# Loop edits in an antibody Fv against a TACK-group nucleotidyltransferase domain protein

The target was a nucleotidyltransferase domain-containing protein from the TACK group.

Target sequence: MRRRSSNSVKIFYPRYDRDYIIETLKRKFKELGKKYNIKLAILFGSYATGKFTASSDIDILVVHDSKKRNLYRRLRIELNLMGIELHIYKINEYRRLKGRINKMIKGGVLLYSSDRL

Starting Fv, numbered sequentially along each chain: VH: EVQLQESGPSLVKPSQTLSLTCSVTGDSITGKLWSWIRKFPGNKLEYMGYIDSLDASDYHPSLKSRISITRDTSKNQHYLQLSSVTTEDTATYYCANLEKGYWGEGTLVTVSA VL: DIVLTQSPATLSVTPGDSVSLSCRASQSINKYLHWYQQKSHESPRLLIKYGTTLASGIPSRFSGSGSGTDFTLSINSVETEDFGMYFCQQLLRLIGTFGGGTKLEIK

Predicted structure:
């Protein structure tokens, strides 16, 4: 073959295996939970239900009592996964909005829950 | 050693509310997910629901309108309420932390006129 | 919803036989499946964690295999104390559903 057309492939993670994403997130949140005082992390949406496509977001609920600024940007850097959509709430915000949040996270996968208190 | 113990009435009349307490010793209930499970006559298990570390609860869809799971961290207890019971709610009720594999001894509740 | 289908519903065996119990999930649950034993008038006892990991204090004649949708609990040389109910449970979702159970009974 003298020349072949280049496939214009955007470098995006190969079609994410759902099991891989769940294992990766559970592992990362085990460390991040202590570092950022995370109380709850839940994978929800299409990745949690298994009805995702290559273009679907990875929707993650995070409930925390962190004192660190810019937690959204910090977690995006730490997670280092494309297509992450973070839904970050402080404990008081979660309690105020939990009816709406519970509907949003229906069928969700538990990634992390704090053992302390 | 962690121990879970269910307590409450063994007999409840139809249309009443079943109220059960799970007392936990040997570990704190804070920071964990706590569940209620029941076993029907005929040896079928049903996961009823849970309460999480933030006092948010979620339930099996078949129970959604008549179940409540709550907790009191100062007493190290969590609770099940099931309203509008019928004879089909006759079962042995267990509290559990399923991630650690802790189960209570179970309590038989009979719903009968 | 994730449905767990256990088969057979009843398995009649003689002590010393080796058996396999099946649990099939309606969609992939990765390795997030537990196996429980429940004898009459007892609470469930955790046998296998996460598809394959033997729980503390459980005899080595018990083993688990599989991932994704098809899981197997194996008992090598059934003993008389092994008779009872066996349940699988998925722990992938927040509502951790159970299979319908397999009754292991003496022939």
């Amino acid at each position: 073959m003298r020349r072949r057309s280049s496939n214009s492939v955007k470098i995006f993670y190969p079609r994410y295996d759902r099991d891989y994403i769940i294992e990766t997130l559970k592992r990362k949140f085990k460390e991040l939970g202590k570092k950022y005082n995370i109380k709850l992390a839940i994978l929800f949406g299409s990745y949690a239900t298994g009805k995702f496509t290559a273009s679907s977001d990875i929707d993650i609920l995070v409930v925390h009592d962190s004192k660190k600024r810019n937690l959204y940007r910090r977690l995006r850097i730490e997670l280092n996964l494309m297509g992450i959509e973070l839904h970050i709430y402080k404990i008081n915000e979660y309690r105020r909005l939990k009816g709406r949040i519970n509907k949003m996270i229906k069928g969700g996968v538990l990634l992390y829950s704090s053992d302390r208190l | 050693e962690v121990q879970l113990q269910e307590s409450g009435p063994s007999l409840v009349k139809p249309s009443q509310t079943l109220s059960l307490t799970c007392s936990v010793t040997g570990d704190s209930i804070t920071g964990k997910l706590w569940s209620w499970i029941r076993k029907f006559p005929g040896n079928k298990l049903e996961y009823m629901g849970y309460i999480d570390s933030l006092d948010a609860s979620d339930y099996h869809p078949s129970l959604k309108s008549r179940i409540s799971i709550t907790r009191d961290t100062s007493k190290n207890q969590h609770y099940l309420q099931l309203s509008s019971v019928t004879t089909e709610d006759t079962a042995t009720y267990y509290c559990a932390n399923l991630e650690k594999g802790y189960w209570g001894e179970g309590t038989l509740v009979t719903v009968s006129a | 919803d994730i449905v767990l289908t256990q088969s057979p519903a009843t398995l009649s065996v003689t002590p010393g036989d080796s058996v396999s119990l099946s649990c099939r999930a309606s969609q992939s649950i990765n390795k997030y499946l537990h196996w429980y034993q429940q004898k009459s008038h007892e609470s469930p006892r955790l046998l296998i964690k996460y598809g394959t990991t033997l729980a503390s204090g459980i005899p080595s004649r018990f083993s688990g295999s599989g991932s994704g949708t098809d899981f197997t609990l194996s008992i090598n040389s059934v003993e008389t104390e092994d008779f009872g109910m066996y349940f699988c449970q998925q722990l992938l979702r927040l509502i951790g559903t159970f299979g319908g159970g397999t009754k292991l009974e003496i022939k």

All structures and binding effects described here were predicted by computation, and none was measured.

## CDR-L1 and CDR-L3 at the Glu23 helix and Gly107 loop

Round 1 tested light-chain Tyr32Gly/Leu92Phe. Tyr32, in CDR-L1, had hydrogen-bonded to target Glu23 and rested against Lys26, while Leu92, in CDR-L3, had lain against target Ile22 and Val109. Predicted binding became far worse, and the starting design remained the current lead. The variant could not be placed reliably on the target. Removing the tyrosine side chain or crowding the leucine's site could each have been responsible.

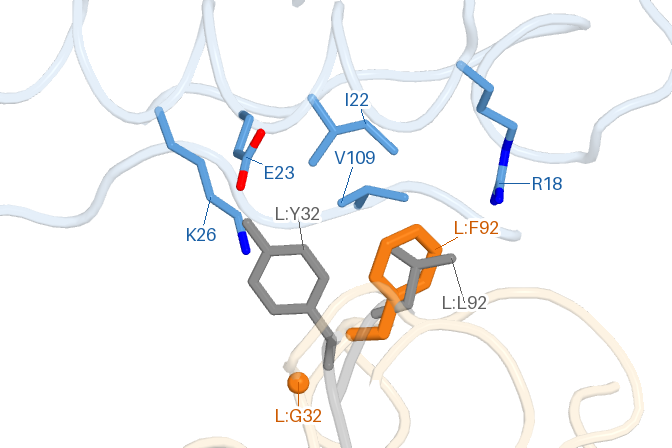
Light-chain Tyr32Gly/Leu92Phe near target Ile22, Glu23, Lys26 and Val109, with old side chains in gray, new ones in orange and target residues in blue. Dashes in these pictures mark polar contacts in a single prediction; only those that persist from model to model count as bonds in the text.

Round 2 tested light-chain Arg93Gln in CDR-L3. The arginine had hydrogen-bonded to the backbone of target Ala48 and touched Gly107, with its charge close to target Arg18. The edit gave an improved predicted affinity, and the variant became the current lead. Glutamine kept those contacts with Ala48 and Gly107 and added a hydrogen bond to the Gly107 backbone, while heavy-chain Asp58 came against target Asn102. A neutral amide probably suited the site because it could bond to the backbone without repelling Arg18.

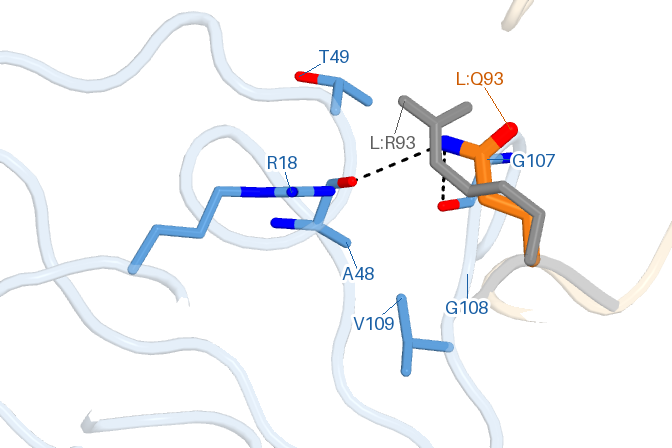
Light-chain Arg93Gln with target Arg18, Ala48, Gly107 and Val109.

## CDR-H2 at the Tyr94 and Asn102 surface

Round 3 tested heavy-chain Ser57Thr in CDR-H2, where the serine's backbone had hydrogen-bonded to target Asn102. Compared with the current lead, the variant showed essentially no change in predicted affinity and was not retained. Threonine kept the bond, as might be expected of a main-chain contact. Elsewhere, heavy-chain Tyr50 gained a hydrogen bond to target Lys98, and light-chain Gln93 lost its bond to Ala48.

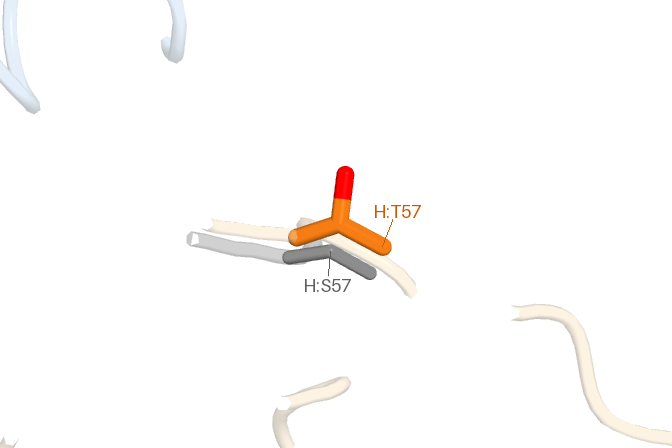
Heavy-chain Ser57Thr, with no target residue near enough to be drawn.

Round 4 tested heavy-chain Ala56Trp/Asp58Asn. Ala56 had sat against target Tyr94 and Lys98, and Asp58 had touched and hydrogen-bonded to Asn102. The variant's predicted affinity decreased, and it was set aside. Tryptophan spread across target Leu40, Ile42, Tyr94, Asn102 and Ile105, but Asn58 only grazed Asn102. Heavy-chain Asp52 lost its hydrogen bond to Tyr94 and approached the like-charged target Asp115, while heavy-chain Ser53 exchanged target Ser113 for Asp115. The bulky ring may have displaced the loop, although this round could not separate the edits.

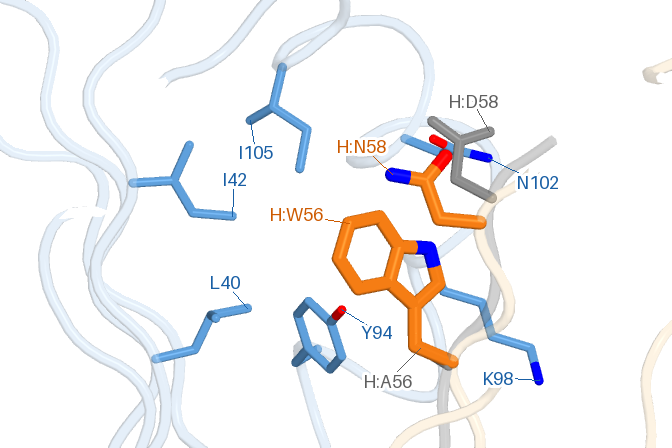
Heavy-chain Ala56Trp/Asp58Asn with target Leu40, Ile42, Tyr94, Lys98, Asn102 and Ile105.

## The light-chain face around Arg18 and Glu23

Round 5 tested light-chain Gln93Met, replacing the amide that had bonded to the backbone of target Ala48 and Gly107. The edit was predicted to destabilize the complex greatly and was discarded. Methionine touched Gly107 and Val109 but formed neither hydrogen bond, and heavy-chain Leu33 lost contact with target Leu110. Because methionine resembles glutamine in size, the result suggested that the site needed a polar partner for the target's backbone.

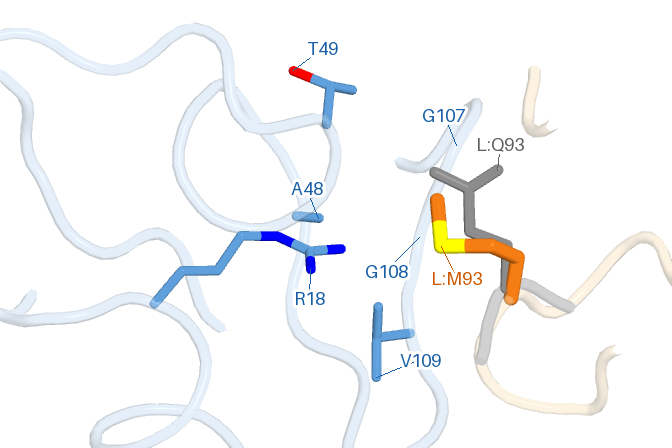
Light-chain Gln93Met with target Ala48, Gly107 and Val109.

Round 6 combined heavy-chain Lys32Gly with light-chain Gln27Leu. Lys32, in CDR-H1, had made no persistent target contact, whereas Gln27, in CDR-L1, had hydrogen-bonded to target Arg18 and the Thr49 backbone. Predicted target engagement improved greatly, and both edits entered the current lead. Gly32 likewise made no lasting contact, and Leu27 lay against Arg18 and Gly50. Light-chain Gln93 lost its bond to Ala48, and heavy-chain Leu33 loosened from target Leu110. Leucine may have benefited from covering the aliphatic stem of Arg18, but an indirect effect of the glycine could not be excluded.

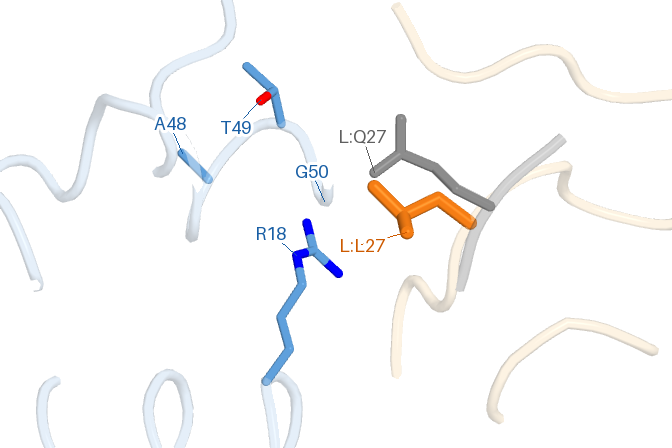
Light-chain Gln27Leu with target Arg18, Thr49 and Gly50.

Round 7 tested light-chain Tyr32Leu. The tyrosine had hydrogen-bonded to target Glu23 and lain against both Glu23 and Lys26. Predicted binding to the target became far worse, and the current lead stood. No dependable bound arrangement emerged. Leucine lacks both the hydroxyl and the flat ring, so hydrophobic bulk alone appeared insufficient on this charged helix face.

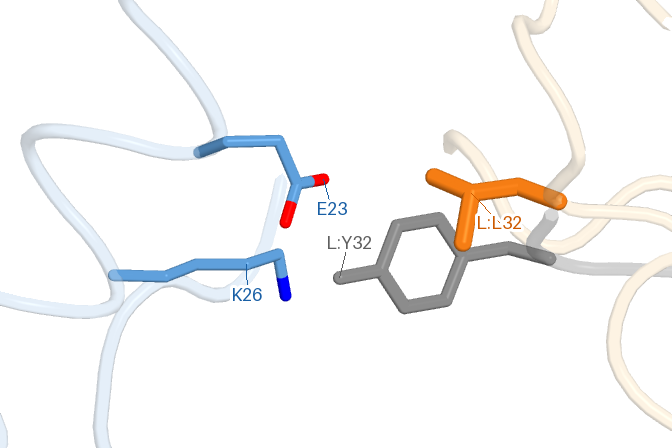
Light-chain Tyr32Leu, superimposed on the earlier design's pose, with target Glu23 and Lys26.

Round 8 tested light-chain Tyr32Gln/Gln93Ser, changing the tyrosine at target Glu23 and Lys26 together with the glutamine bonded to the Gly107 backbone. The pair gave a severely compromised predicted affinity and was dropped. Gln32 only brushed Lys26, and Ser93 scarcely reached Gly108. Both replacements were polar, yet neither reproduced the earlier hydrogen bonds, which suggested that reach and shape also mattered. Their separate costs remained unknown.

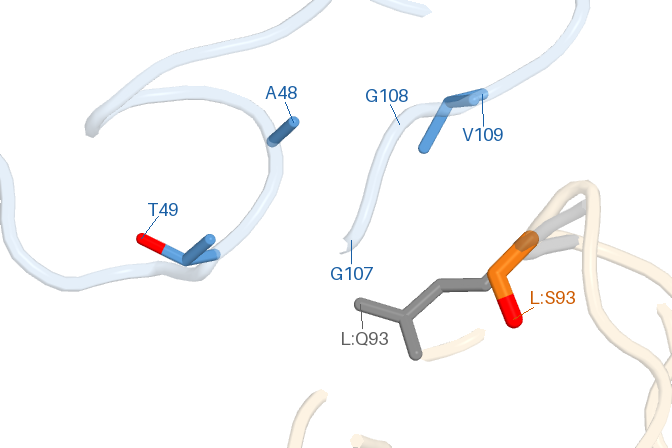
Light-chain Gln93Ser with target Ala48, Gly107, Gly108 and Val109.

## The Asn102 contact and the light-chain loops

Round 9 tested heavy-chain Asp58Asn alone, at a position that had rested against target Asn102. Relative to the current lead, predicted affinity was about the same, and aspartate was kept. Asparagine preserved the contact, so the negative charge seemed dispensable. This pointed toward Ala56Trp as the likelier cause of the loss in round 4, although the lead had changed since then.

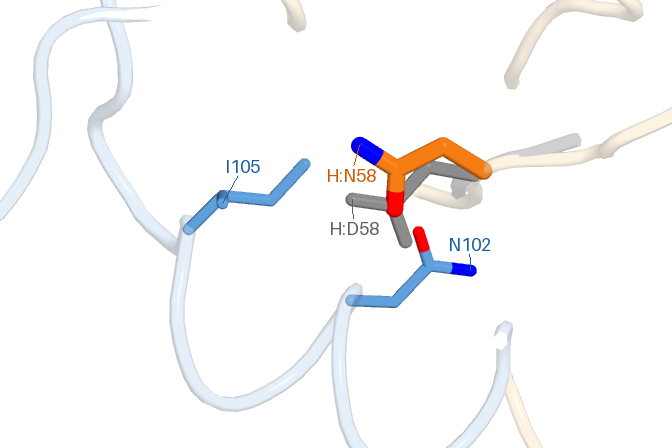
Heavy-chain Asp58Asn with target Asn102 and Ile105.

Round 10 combined heavy-chain Asp58Glu with light-chain Leu92Ala. Asp58 had touched target Asn102, and Leu92 had bridged Ile22 and Val109. The variant's predicted affinity fell sharply, and neither edit was retained. Glu58 made only glancing contact with Asn102 and Lys106, as did Ala92 with Gly108, Val109 and Leu110, although light-chain Tyr32 gained a hydrogen bond to target Lys26. Alanine probably left a hydrophobic site underfilled, and the longer glutamate may also have fitted poorly.

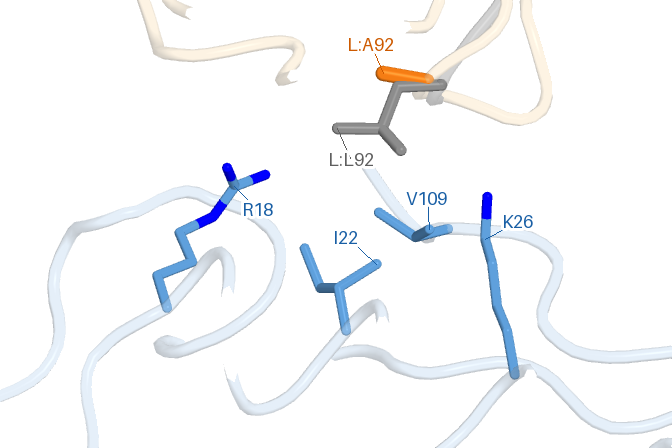
Light-chain Leu92Ala with target Ile22 and Val109.

Round 11 combined heavy-chain Asp55Glu with light-chain Ser28Leu. Asp55, in CDR-H2, had made a backbone hydrogen bond to target Lys98. Ser28, in CDR-L1, had bonded to target Arg18 through its backbone and also to Asp19. The computed outcome was a strongly destabilized complex, and the current lead was kept. Glu55 held no consistent contact, and Leu28 retained only the backbone bond. Light-chain Leu27 left Arg18 and Gly50, and Asn30 lost its bond to Glu23. New contacts, including a salt bridge from light-chain Lys31 to Glu23, did not compensate. Losing the serine hydroxyl may have shifted CDR-L1, though the heavy-chain edit could have contributed.

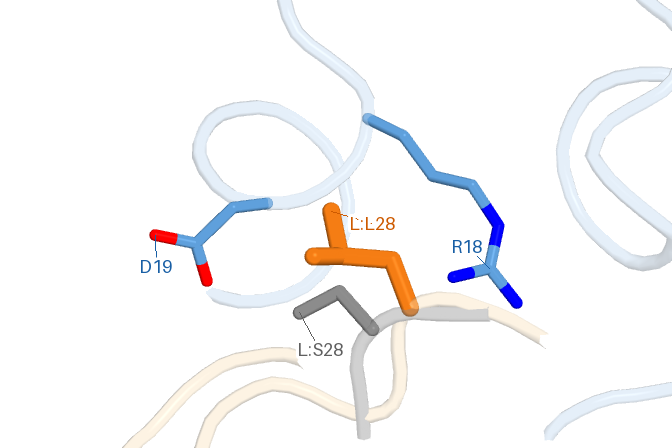
Light-chain Ser28Leu with target Arg18 and Asp19.

Round 12 tested heavy-chain Ser57Arg, at the position whose backbone had bonded to target Asn102. Predicted target engagement was reduced, and serine was retained. The backbone bond survived, but arginine brought a positive charge close to target Lys98. Heavy-chain Asp52 lost its bond to Tyr94, heavy-chain Leu54 left Val63, and light-chain Leu94 no longer lay against Gly108. Since threonine had been tolerated, charge repulsion or added length was the likely cause.

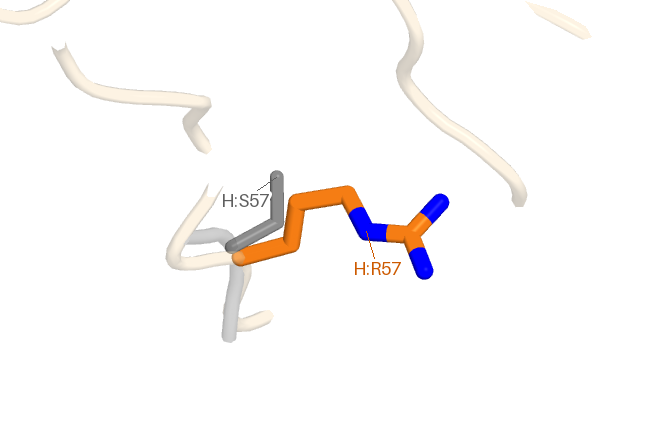
Heavy-chain Ser57Arg, with no target residue within drawing range.

## The Val109 and Leu110 strand and the flanking contacts

Round 13 combined heavy-chain Leu33Tyr with light-chain Leu92Arg. Leu33, in CDR-H1, had only skimmed target Leu110, while Leu92 had lain against Ile22 and Val109. Predicted binding became far worse, and the pair was rejected. The variant had no trustworthy modelled position on the target. A charged side chain would plausibly have fitted poorly between isoleucine and valine, but the tyrosine's share was unresolved.

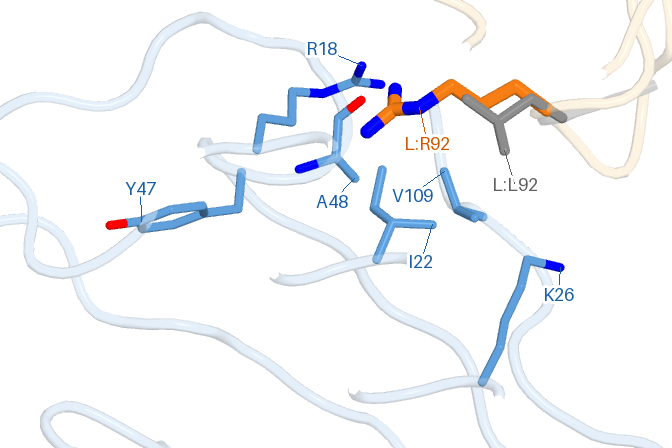
Light-chain Leu92Arg, superimposed on the earlier design's pose, with target Arg18, Ile22 and Val109.

Round 14 tested light-chain Leu27Arg, replacing the leucine that had covered target Arg18 and Gly50. The edit gave a compromised predicted affinity, so leucine stayed. Arginine hydrogen-bonded to the Thr49 backbone but lost the leucine's contacts. The original glutamine had also bonded to Thr49, and together these results suggested that nonpolar contact was worth more here than that bond.

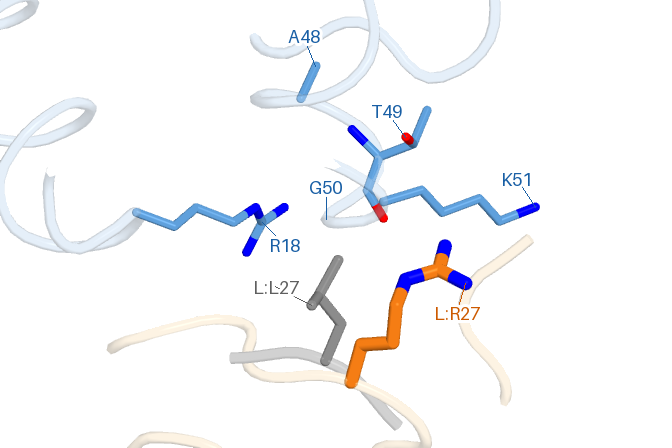
Light-chain Leu27Arg with target Arg18, Thr49 and Gly50.

Round 15 tested heavy-chain Asp58Pro, again at the contact with target Asn102. Compared with the current lead, the variant showed a large loss of predicted affinity and was not carried forward. Proline made no stable contact. In the same loop, Asp52 lost its bond to target Tyr94, Leu54 lost its backbone bond to Arg95, and Ala56 left Lys98. A new salt bridge from heavy-chain Glu99 to target Arg116 did not offset this. Proline's constrained backbone probably distorted CDR-H2.

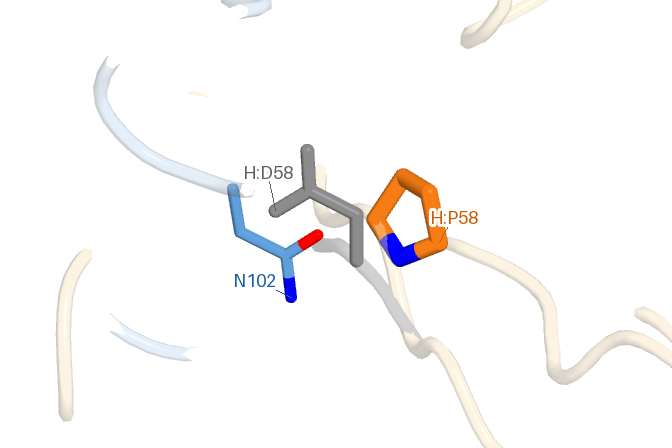
Heavy-chain Asp58Pro with target Asn102.

Round 16 combined heavy-chain Leu33Phe with light-chain Gly96Lys. Leu33 had made marginal contact with target Leu110, and Gly96, in CDR-L3, had made no sustained contact. The variant's predicted affinity increased, and it became the current lead. Phe33 settled against Leu110, while Lys96 remained without a regular partner. Heavy-chain Ser53 gained contact and a hydrogen bond with target Asp115, and heavy-chain Asp58 bonded to Asn102. The larger ring may have closed a gap, although neither edit was tested alone.

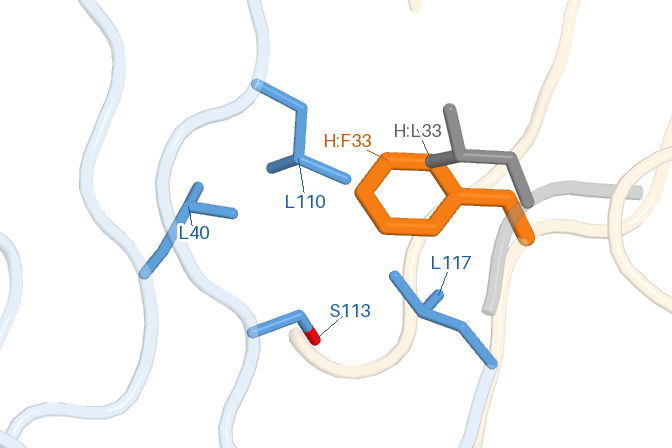
Heavy-chain Leu33Phe with target Leu40, Leu110, Ser113 and Leu117.

## The interface as a whole

The best design carried heavy-chain Lys32Gly/Leu33Phe and light-chain Gln27Leu/Arg93Gln/Gly96Lys. It was predicted to bind far better than the starting Fv, with a confidently modelled interface.

Final sequence: VH: EVQLQESGPSLVKPSQTLSLTCSVTGDSITGGFWSWIRKFPGNKLEYMGYIDSLDASDYHPSLKSRISITRDTSKNQHYLQLSSVTTEDTATYYCANLEKGYWGEGTLVTVSA VL: DIVLTQSPATLSVTPGDSVSLSCRASLSINKYLHWYQQKSHESPRLLIKYGTTLASGIPSRFSGSGSGTDFTLSINSVETEDFGMYFCQQLLQLIKTFGGGTKLEIK

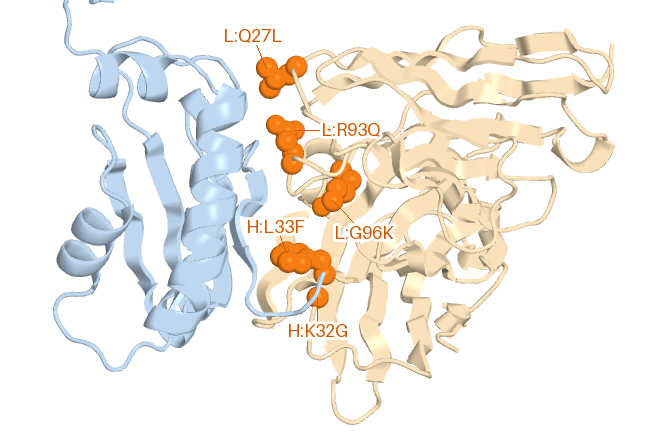
The final complex, with the target in pale blue, the binder in pale orange and side chains that differ from the start as orange spheres.

On the light chain, the predictions favored tyrosine at position 32 against target Glu23 and Lys26, and a neutral amide at 93 bonding to the Gly107 backbone. Leucine was preferred at 27, beside Arg18 and Gly50. Less directly, paired edits supported a small hydrogen-bonding residue at 28 for Asp19 and a medium-sized aliphatic residue at 92 for Ile22 and Val109. Leu94, never varied, lay against target Ile42 and Leu110 and paired its backbone with Gly108.

On the heavy chain, the predictions favored an undisturbed CDR-H2, with Asp52 bonded to target Tyr94 and Leu54 against Lys39, Leu40, Val63 and Tyr94, though neither was edited. Position 56 appeared to need a small side chain, 57 accepted serine or threonine, and 58 accepted aspartate or asparagine beside Asn102. Phenylalanine at 33 against target Leu110 and glycine at 32 were supported only as members of pairs.

The predictions disfavored positive charge near target Arg18 or Lys98, proline or bulky replacements in CDR-H2, replacement of light-chain Tyr32, and nonpolar side chains at light-chain position 93, where the target's backbone offered hydrogen bonds.